Engineer: The target is a HEAT repeat domain-containing protein.

Target sequence: MMSYQDSQRMSKQAAEEAFASTEVKCICEALVSIAFYESDWKWVQSKCLEFLNNENPEIRGLAATCLGHIARIHRQLEKEKVLNALHGHLDDHAISGQVEDALDDIDMFLQ

Starting minibinder: METPKEISIEEMKEILEEIKKLRGKSPYAEKIQRKIEKWEKALEELDENNEIKALILYHILKSELEGLQ

This is the structural model for those sequences.
Amino acid sequence: MMSYQDSQRMSKQAAEEAFASTEVKCICEALVSIAFYESDWKWVQSKCLEFLNNENPEIRGLAATCLGHIARIHRQLEKEKVLNALHGHLDDHAISGQVEDALDDIDMFLQ
Amino acid sequence: METPKEISIEEMKEILEEIKKLRGKSPYAEKIQRKIEKWEKALEELDENNEIKALILYHILKSELEGLQ
Repeated sequence: MMSYQDSQRMSKQAAEEAFASTEVKCICEALVSIAFYESDWKWVQSKCLEFLNNENPEIRGLAATCLGHIARIHRQLEKEKVLNALHGHLDDHAISGQVEDALDDIDMFLQ
Repeated sequence: METPKEISIEEMKEILEEIKKLRGKSPYAEKIQRKIEKWEKALEELDENNEIKALILYHILKSELEGLQ
């Protein structure tokens, strides 16, 4: 039986230090933490948009998922900017499912 | 709130089963059904070397379930 450690709350400063690292695990843990716990949705959005272009498909997929979380949790995001970015990744085979899920979340929660 | 959490494959399977039960209530039921098939495959492929994939899948499932409730 396998289990994994979930992320915990971290400060913006700790998250920025994690994003500056080259460690995939650190980046992903920081993305999950800020998507789940950070109230400053615009800052979270900017980080997710940045990492949506990351070379690692696991990071890109999580960034897409987290954009959907912003819509679900905060009922706010900069819709045109985020939709343009997500549509640019519809042909990204490694993350197309996460992109579609995020688009569905935005459609569902940002009316 | 700040208590560390463990994510188990068993918990992810339980969330997926709840999603299956609730999908018919959503106007997006067909989209959710296609996602369920992808999520089941992804879950079956997880092993101890897939910590990041497991984290991603867990949050996808959790977000989907919350949206159905």

Analyst: All structures and binding effects here are computed, so they are plausible estimates rather than measurements.

Engineer: What happens with histidine in place of the binder's Lys35 and leucine in place of Ile60?

Analyst: The pair is predicted to strengthen binding greatly, and this variant becomes the template for further swaps. His35 trades a salt bridge with target Asp104 for a hydrogen bond and reaches target Met108. Ile60 lay against target Thr65, whereas Leu60 meets target His69 and Arg72, with a backbone hydrogen bond to the latter. Either swap could be responsible.

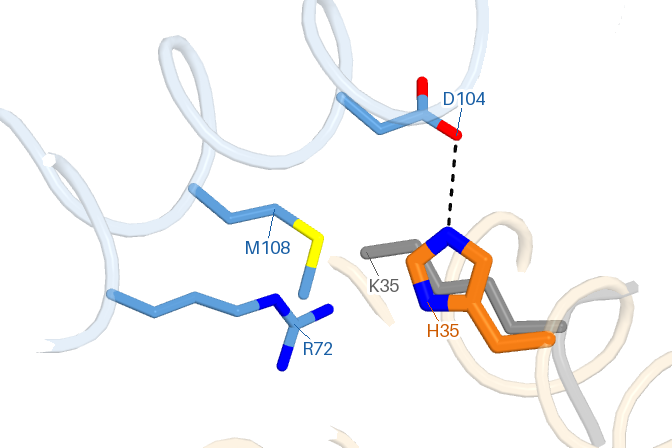
Histidine (orange) in place of Lys35 (gray, old binder overlaid on the new pose), with target Arg72, Asp104 and Met108 in blue. In every panel, a dashed line is a polar contact in that particular model; the text follows the consensus of the predictions, so the two can differ.

Engineer: And phenylalanine in place of Tyr58, with serine in place of His59, both in the third helix?

Analyst: Computed binding drops sharply, so the template stays. Phe58 gains contact with target Asp6, and position 59 exchanges packing against target Phe36 for a hydrogen bond to target His69. Binder Leu60 loses its hold on target Arg72, which may outweigh those gains.

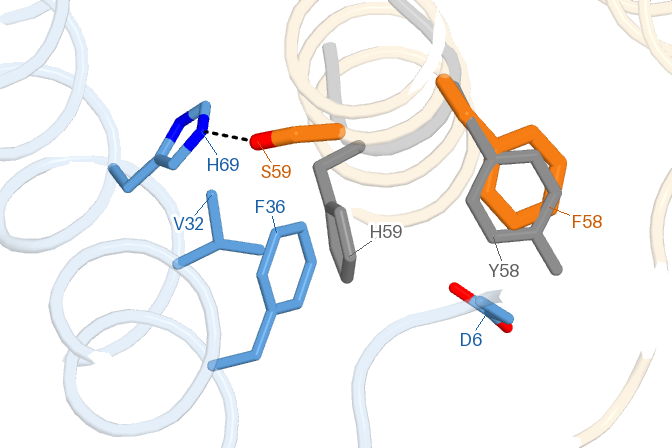
Phenylalanine in place of Tyr58 and serine in place of His59, overlaid near target Asp6, Phe36 and His69.

Engineer: What about valine in place of Ile19, serine in place of His59 and alanine in place of Gly67?

Analyst: The calculation favors this variant, and all three carry forward. Ser59 now keeps target Phe36 while bonding to target His69. Ala67's methyl group rests on target Phe109, which glycine only grazed. Position 19 has no lasting target contact either way. Serine is thus acceptable in this company, though its own contribution is unclear.

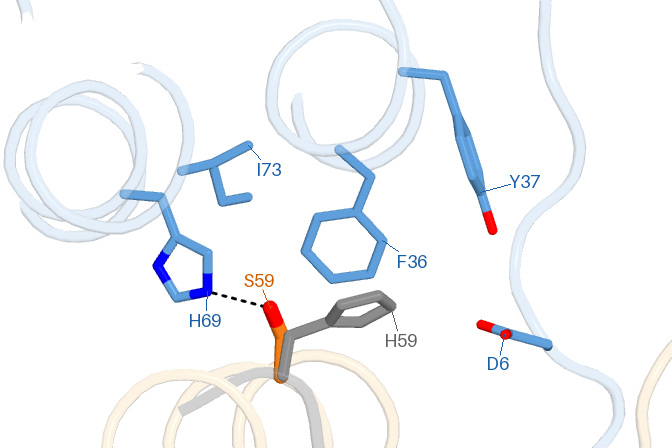
Serine in place of His59, near target Phe36 and His69.

Engineer: Tyrosine in place of Ile7 and tryptophan in place of Tyr28?

Analyst: They are predicted to weaken binding greatly and are dropped. Tyr7 keeps the strand's backbone bond to target Tyr4 and adds packing, while Trp28 reaches target Gln111. However, binder Ile9 and Asp47 lose their backbone bonds to target Met2 and Tyr4, respectively. The added bulk may disturb the fit along the target's N-terminus.

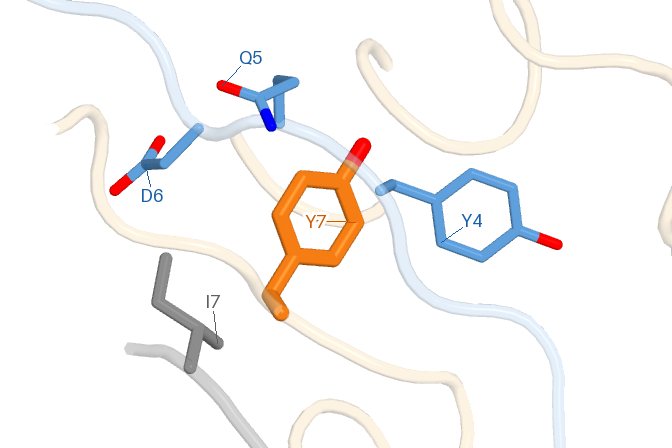
Tyrosine in place of Ile7, beside target Tyr4, Gln5 and Asp6.

Engineer: How do methionine in place of Glu64 and isoleucine in place of Glu66 fare?

Analyst: Computed binding goes up, and both join the template. Position 64 gives up a salt bridge with target Arg72 to lie against that residue and target Phe109. Ile66 reaches target Phe36, where glutamate had no steady partner. Nonpolar side chains plausibly suit these aromatic surfaces better than acids do.

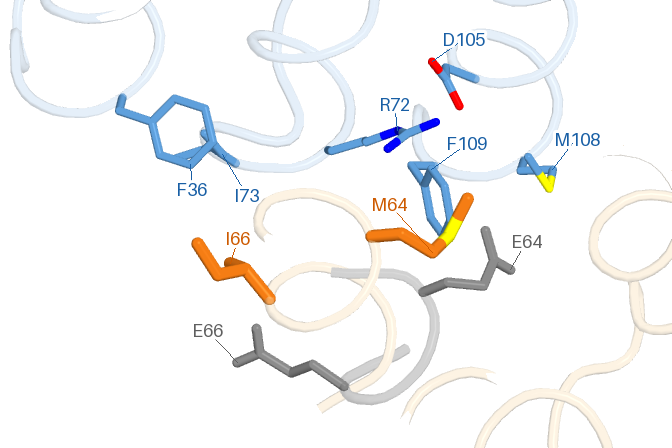
Methionine in place of Glu64 and isoleucine in place of Glu66, with target Phe36, Arg72 and Phe109.

Engineer: And alanine in place of Tyr58?

Analyst: That swap alone is predicted to boost binding, and it is kept. Tyrosine pressed against target Asp6, which alanine hardly reaches, yet binder Ile9 regains its backbone bond to target Met2, lost in the previous variant. Removing the ring may give the target's N-terminal segment room to settle.

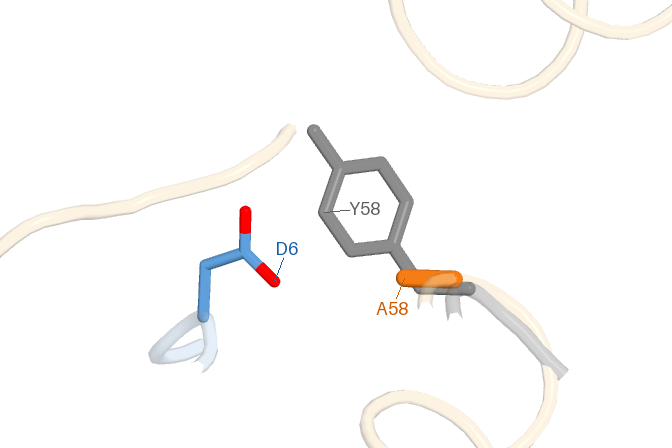
Alanine in place of Tyr58, near target Asp6.

Engineer: Isoleucine in place of Leu46, in a loop?

Analyst: Computed binding is essentially unchanged, so leucine stays. Both isomers sit against target Tyr4, apparently doing the same job.

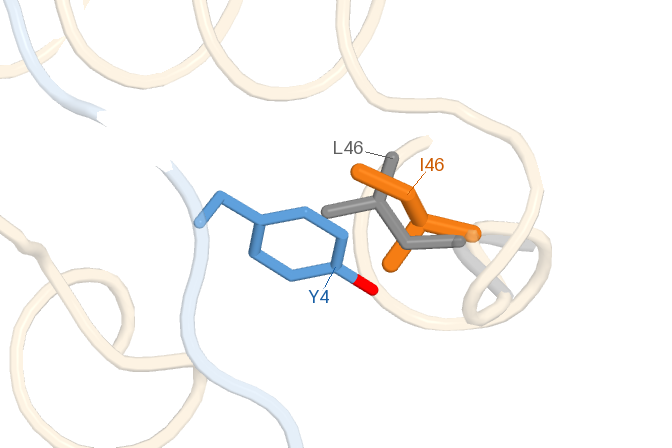
Isoleucine in place of Leu46, beside target Tyr4.

Engineer: What about leucine in place of Tyr28 and threonine in place of Ser59?

Analyst: The pair is disfavored by the calculation and set aside. Leu28 keeps target Met108 but cannot make tyrosine's hydrogen bond to target Gln111. Thr59 adds contact with target Val32 but loses the bond to target His69. Binder Lys31 and His35 also lose their polar links to target Asp104, so the extra packing seems poor compensation.

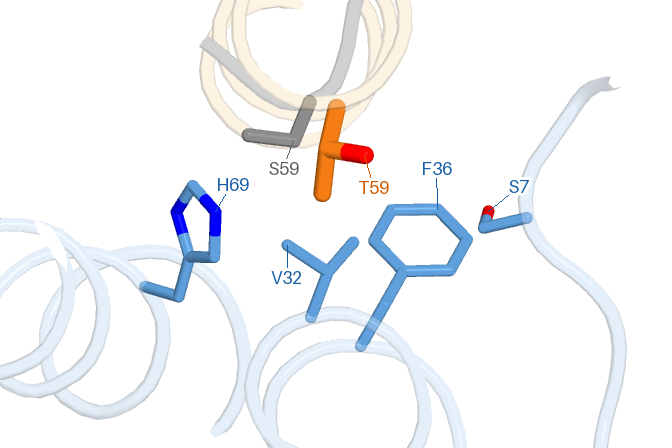
Threonine in place of Ser59, near target Val32, Phe36 and His69.

Engineer: Valine in place of Asp47, methionine in place of Lys62 and alanine in place of Ser63?

Analyst: Together they are predicted to diminish binding, and none is kept. Position 47 loses its backbone bond to target Tyr4. Met62 lacks lysine's salt bridge to target Asp6 and hydrogen bond to target Ser7. Ala63 retains serine's packing without its bonds to target His69 and Arg72. The binder shifts, suggesting that some of these polar links hold it in register.

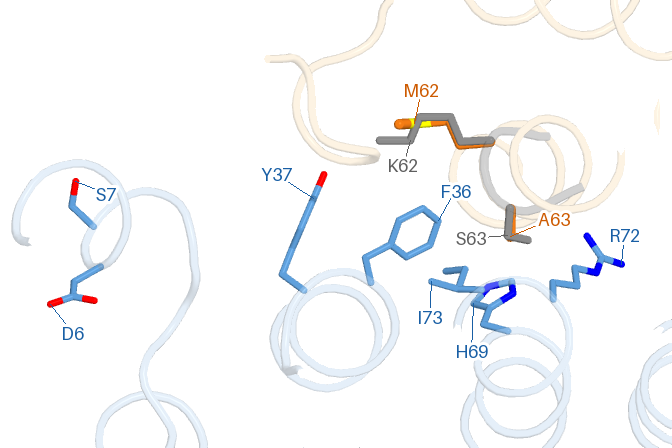
Methionine in place of Lys62 and alanine in place of Ser63, with target Asp6, Ser7, His69 and Arg72.

Engineer: And asparagine in place of His35, with aspartate in place of Ser63?

Analyst: Computed binding falls steeply, and the template stands. Asn35 loses the hydrogen bond to target Asp104, and binder Lys31 loses its salt bridge there. Asp63 gains a salt bridge with target Arg72, but enclosing a charge beside target Phe36 and Ile73 may be costly. The two effects cannot be separated.

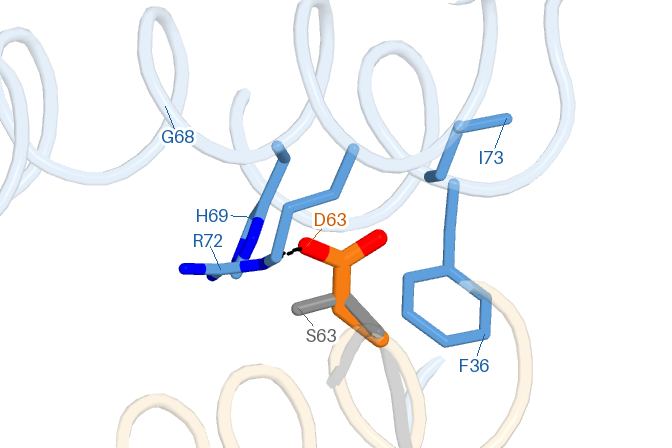
Aspartate in place of Ser63, among target Phe36, His69, Arg72 and Ile73.

Engineer: Methionine in place of Glu48 and lysine in place of Ala67?

Analyst: This variant is predicted to weaken binding and is discarded. Met48 settles against target Met2, which glutamate only brushed. Lys67 loses alanine's backbone bond to target Arg75 and brings a positive charge near it, probably causing repulsion.

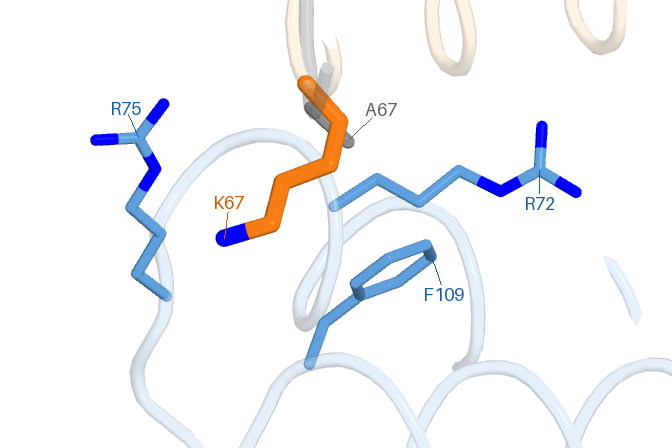
Lysine in place of Ala67, near target Arg72, Arg75 and Phe109.

Engineer: How about asparagine in place of Glu6 and glutamate in place of Asp47?

Analyst: The calculation shows no real preference, so neither is adopted. Position 6 still lies against target Tyr4, and position 47 keeps its backbone bond to it, perhaps because neither contact needs that exact side chain.

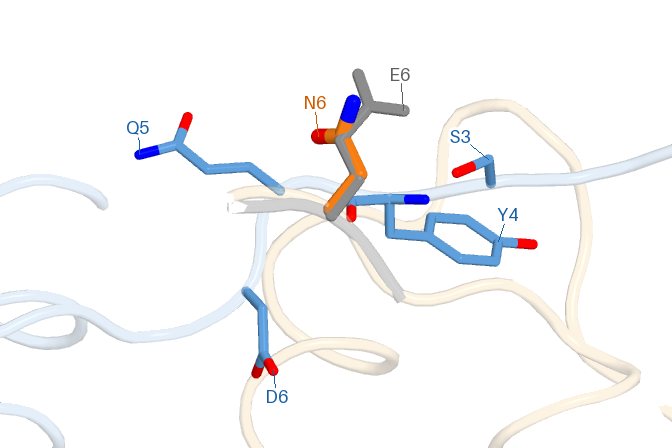
Asparagine in place of Glu6, alongside target Ser3 through Asp6.

Engineer: Glutamate in place of Ile9, with isoleucine in place of Leu46?

Analyst: That is strongly disfavored by the calculation and goes no further. Position 9 loses its packing against target Met2 and Tyr4 and its backbone bond to Met2. Ile46 also leaves the target, and the binder shifts. Since Ile46 alone is neutral, the likely cause is putting a charge at a hydrophobic anchor.

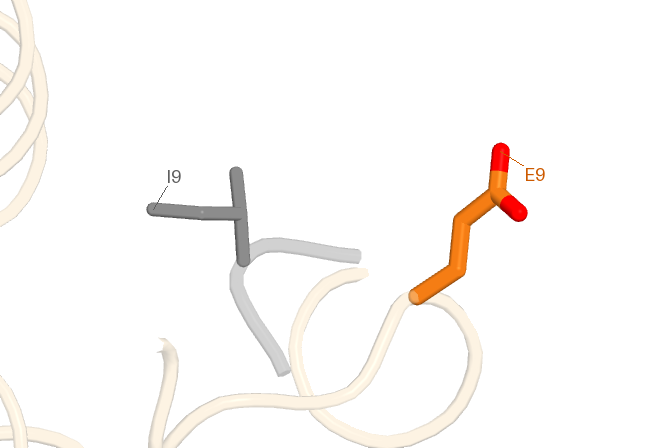
Glutamate in place of Ile9, old binder overlaid on the new pose, with no target residue near enough to draw.

Engineer: Tyrosine in place of Glu6, valine in place of Ile9 and tryptophan in place of Met64?

Analyst: Computed binding stays about level, leaving the template as it is. Tyr6 adds contact with target Gln5, and Trp64 with target Met108. Val9 keeps the backbone bond to target Met2 but loses isoleucine's packing. Gains and losses may cancel.

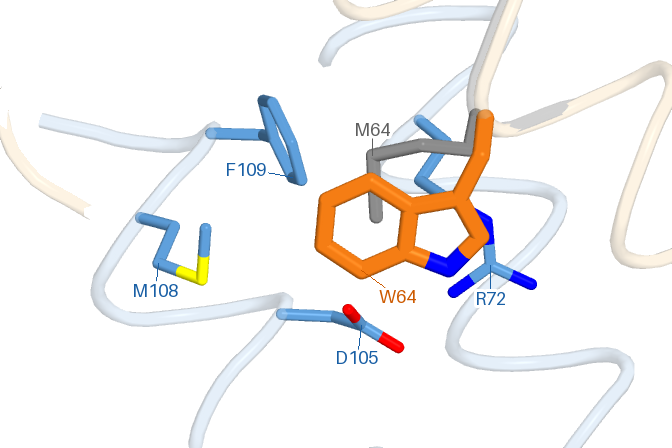
Tryptophan in place of Met64, near target Arg72, Met108 and Phe109.

Engineer: And phenylalanine in place of Leu55?

Analyst: Predicted binding hardly moves, so leucine remains. The ring keeps target Asp6, Ser7, Glu29 and Val32 and adds Gln5, while binder Ile52 loses target Cys28. The site seems to accept more bulk without rewarding it.

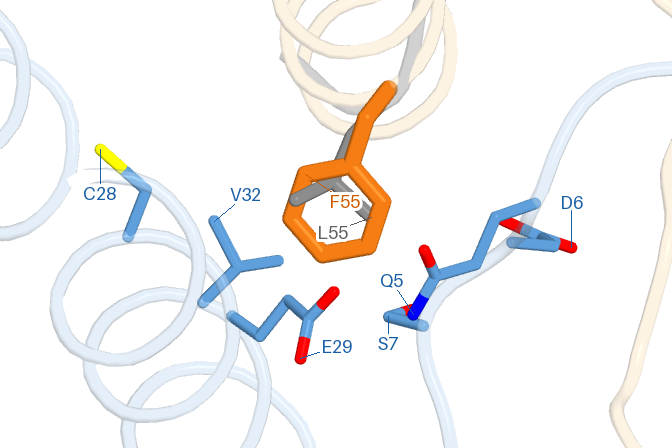
Phenylalanine in place of Leu55, among target Gln5, Asp6, Glu29 and Val32.

Engineer: What does methionine in place of Glu48 do alone?

Analyst: It leaves computed binding about the same and is not kept, despite closer contact with target Met2. That points to Lys67 as the liability in the earlier pair.

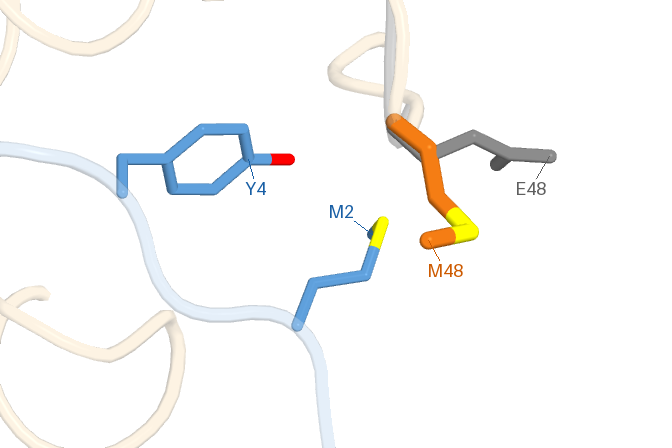
Methionine in place of Glu48, near target Met2 and Tyr4.

Engineer: Which design comes out best?

Analyst: The template with His35, Leu60, Val19, Ser59, Ala67, Met64, Ile66 and Ala58, which is predicted to bind far more strongly than the start, with a confidently modelled interface.

Final sequence: METPKEISIEEMKEILEEVKKLRGKSPYAEKIQRHIEKWEKALEELDENNEIKALILASLLKSMLIALQ

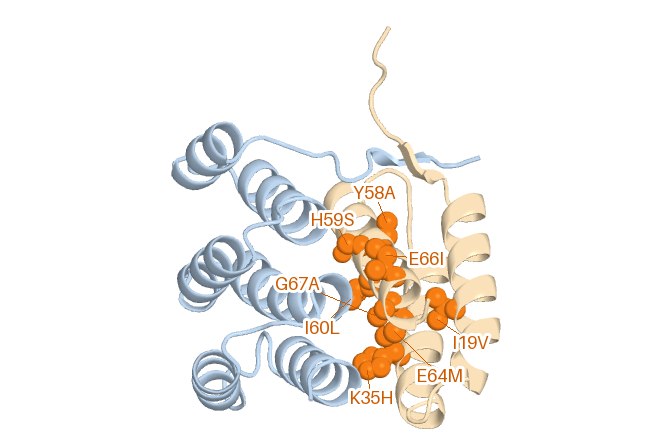
The final complex, with the target pale blue, the binder pale orange and changed side chains as orange spheres.

Engineer: So what does this target want from a binder?

Analyst: The predictions favor backbone pairing between binder positions 5, 7 and 9 and the target's N-terminal segment, with hydrophobic residues at 9 and 46 against target Tyr4 and a small alanine at 58.

Along the binder's third helix, they favor nonpolar side chains at 55, 60, 64 and 66, alanine at 67 beside target Phe109, and serines at 59 and 63 bonding to target His69. Binder Lys31, His35 and Lys62 supply partners for the target's aspartates, and binder Tyr28 for target Gln111. Most of these preferences rest on combined swaps.

They argue against an acid at binder position 9, a positive charge at 67 and, less certainly, an acid at 63 or trading hydrogen bonds for extra bulk.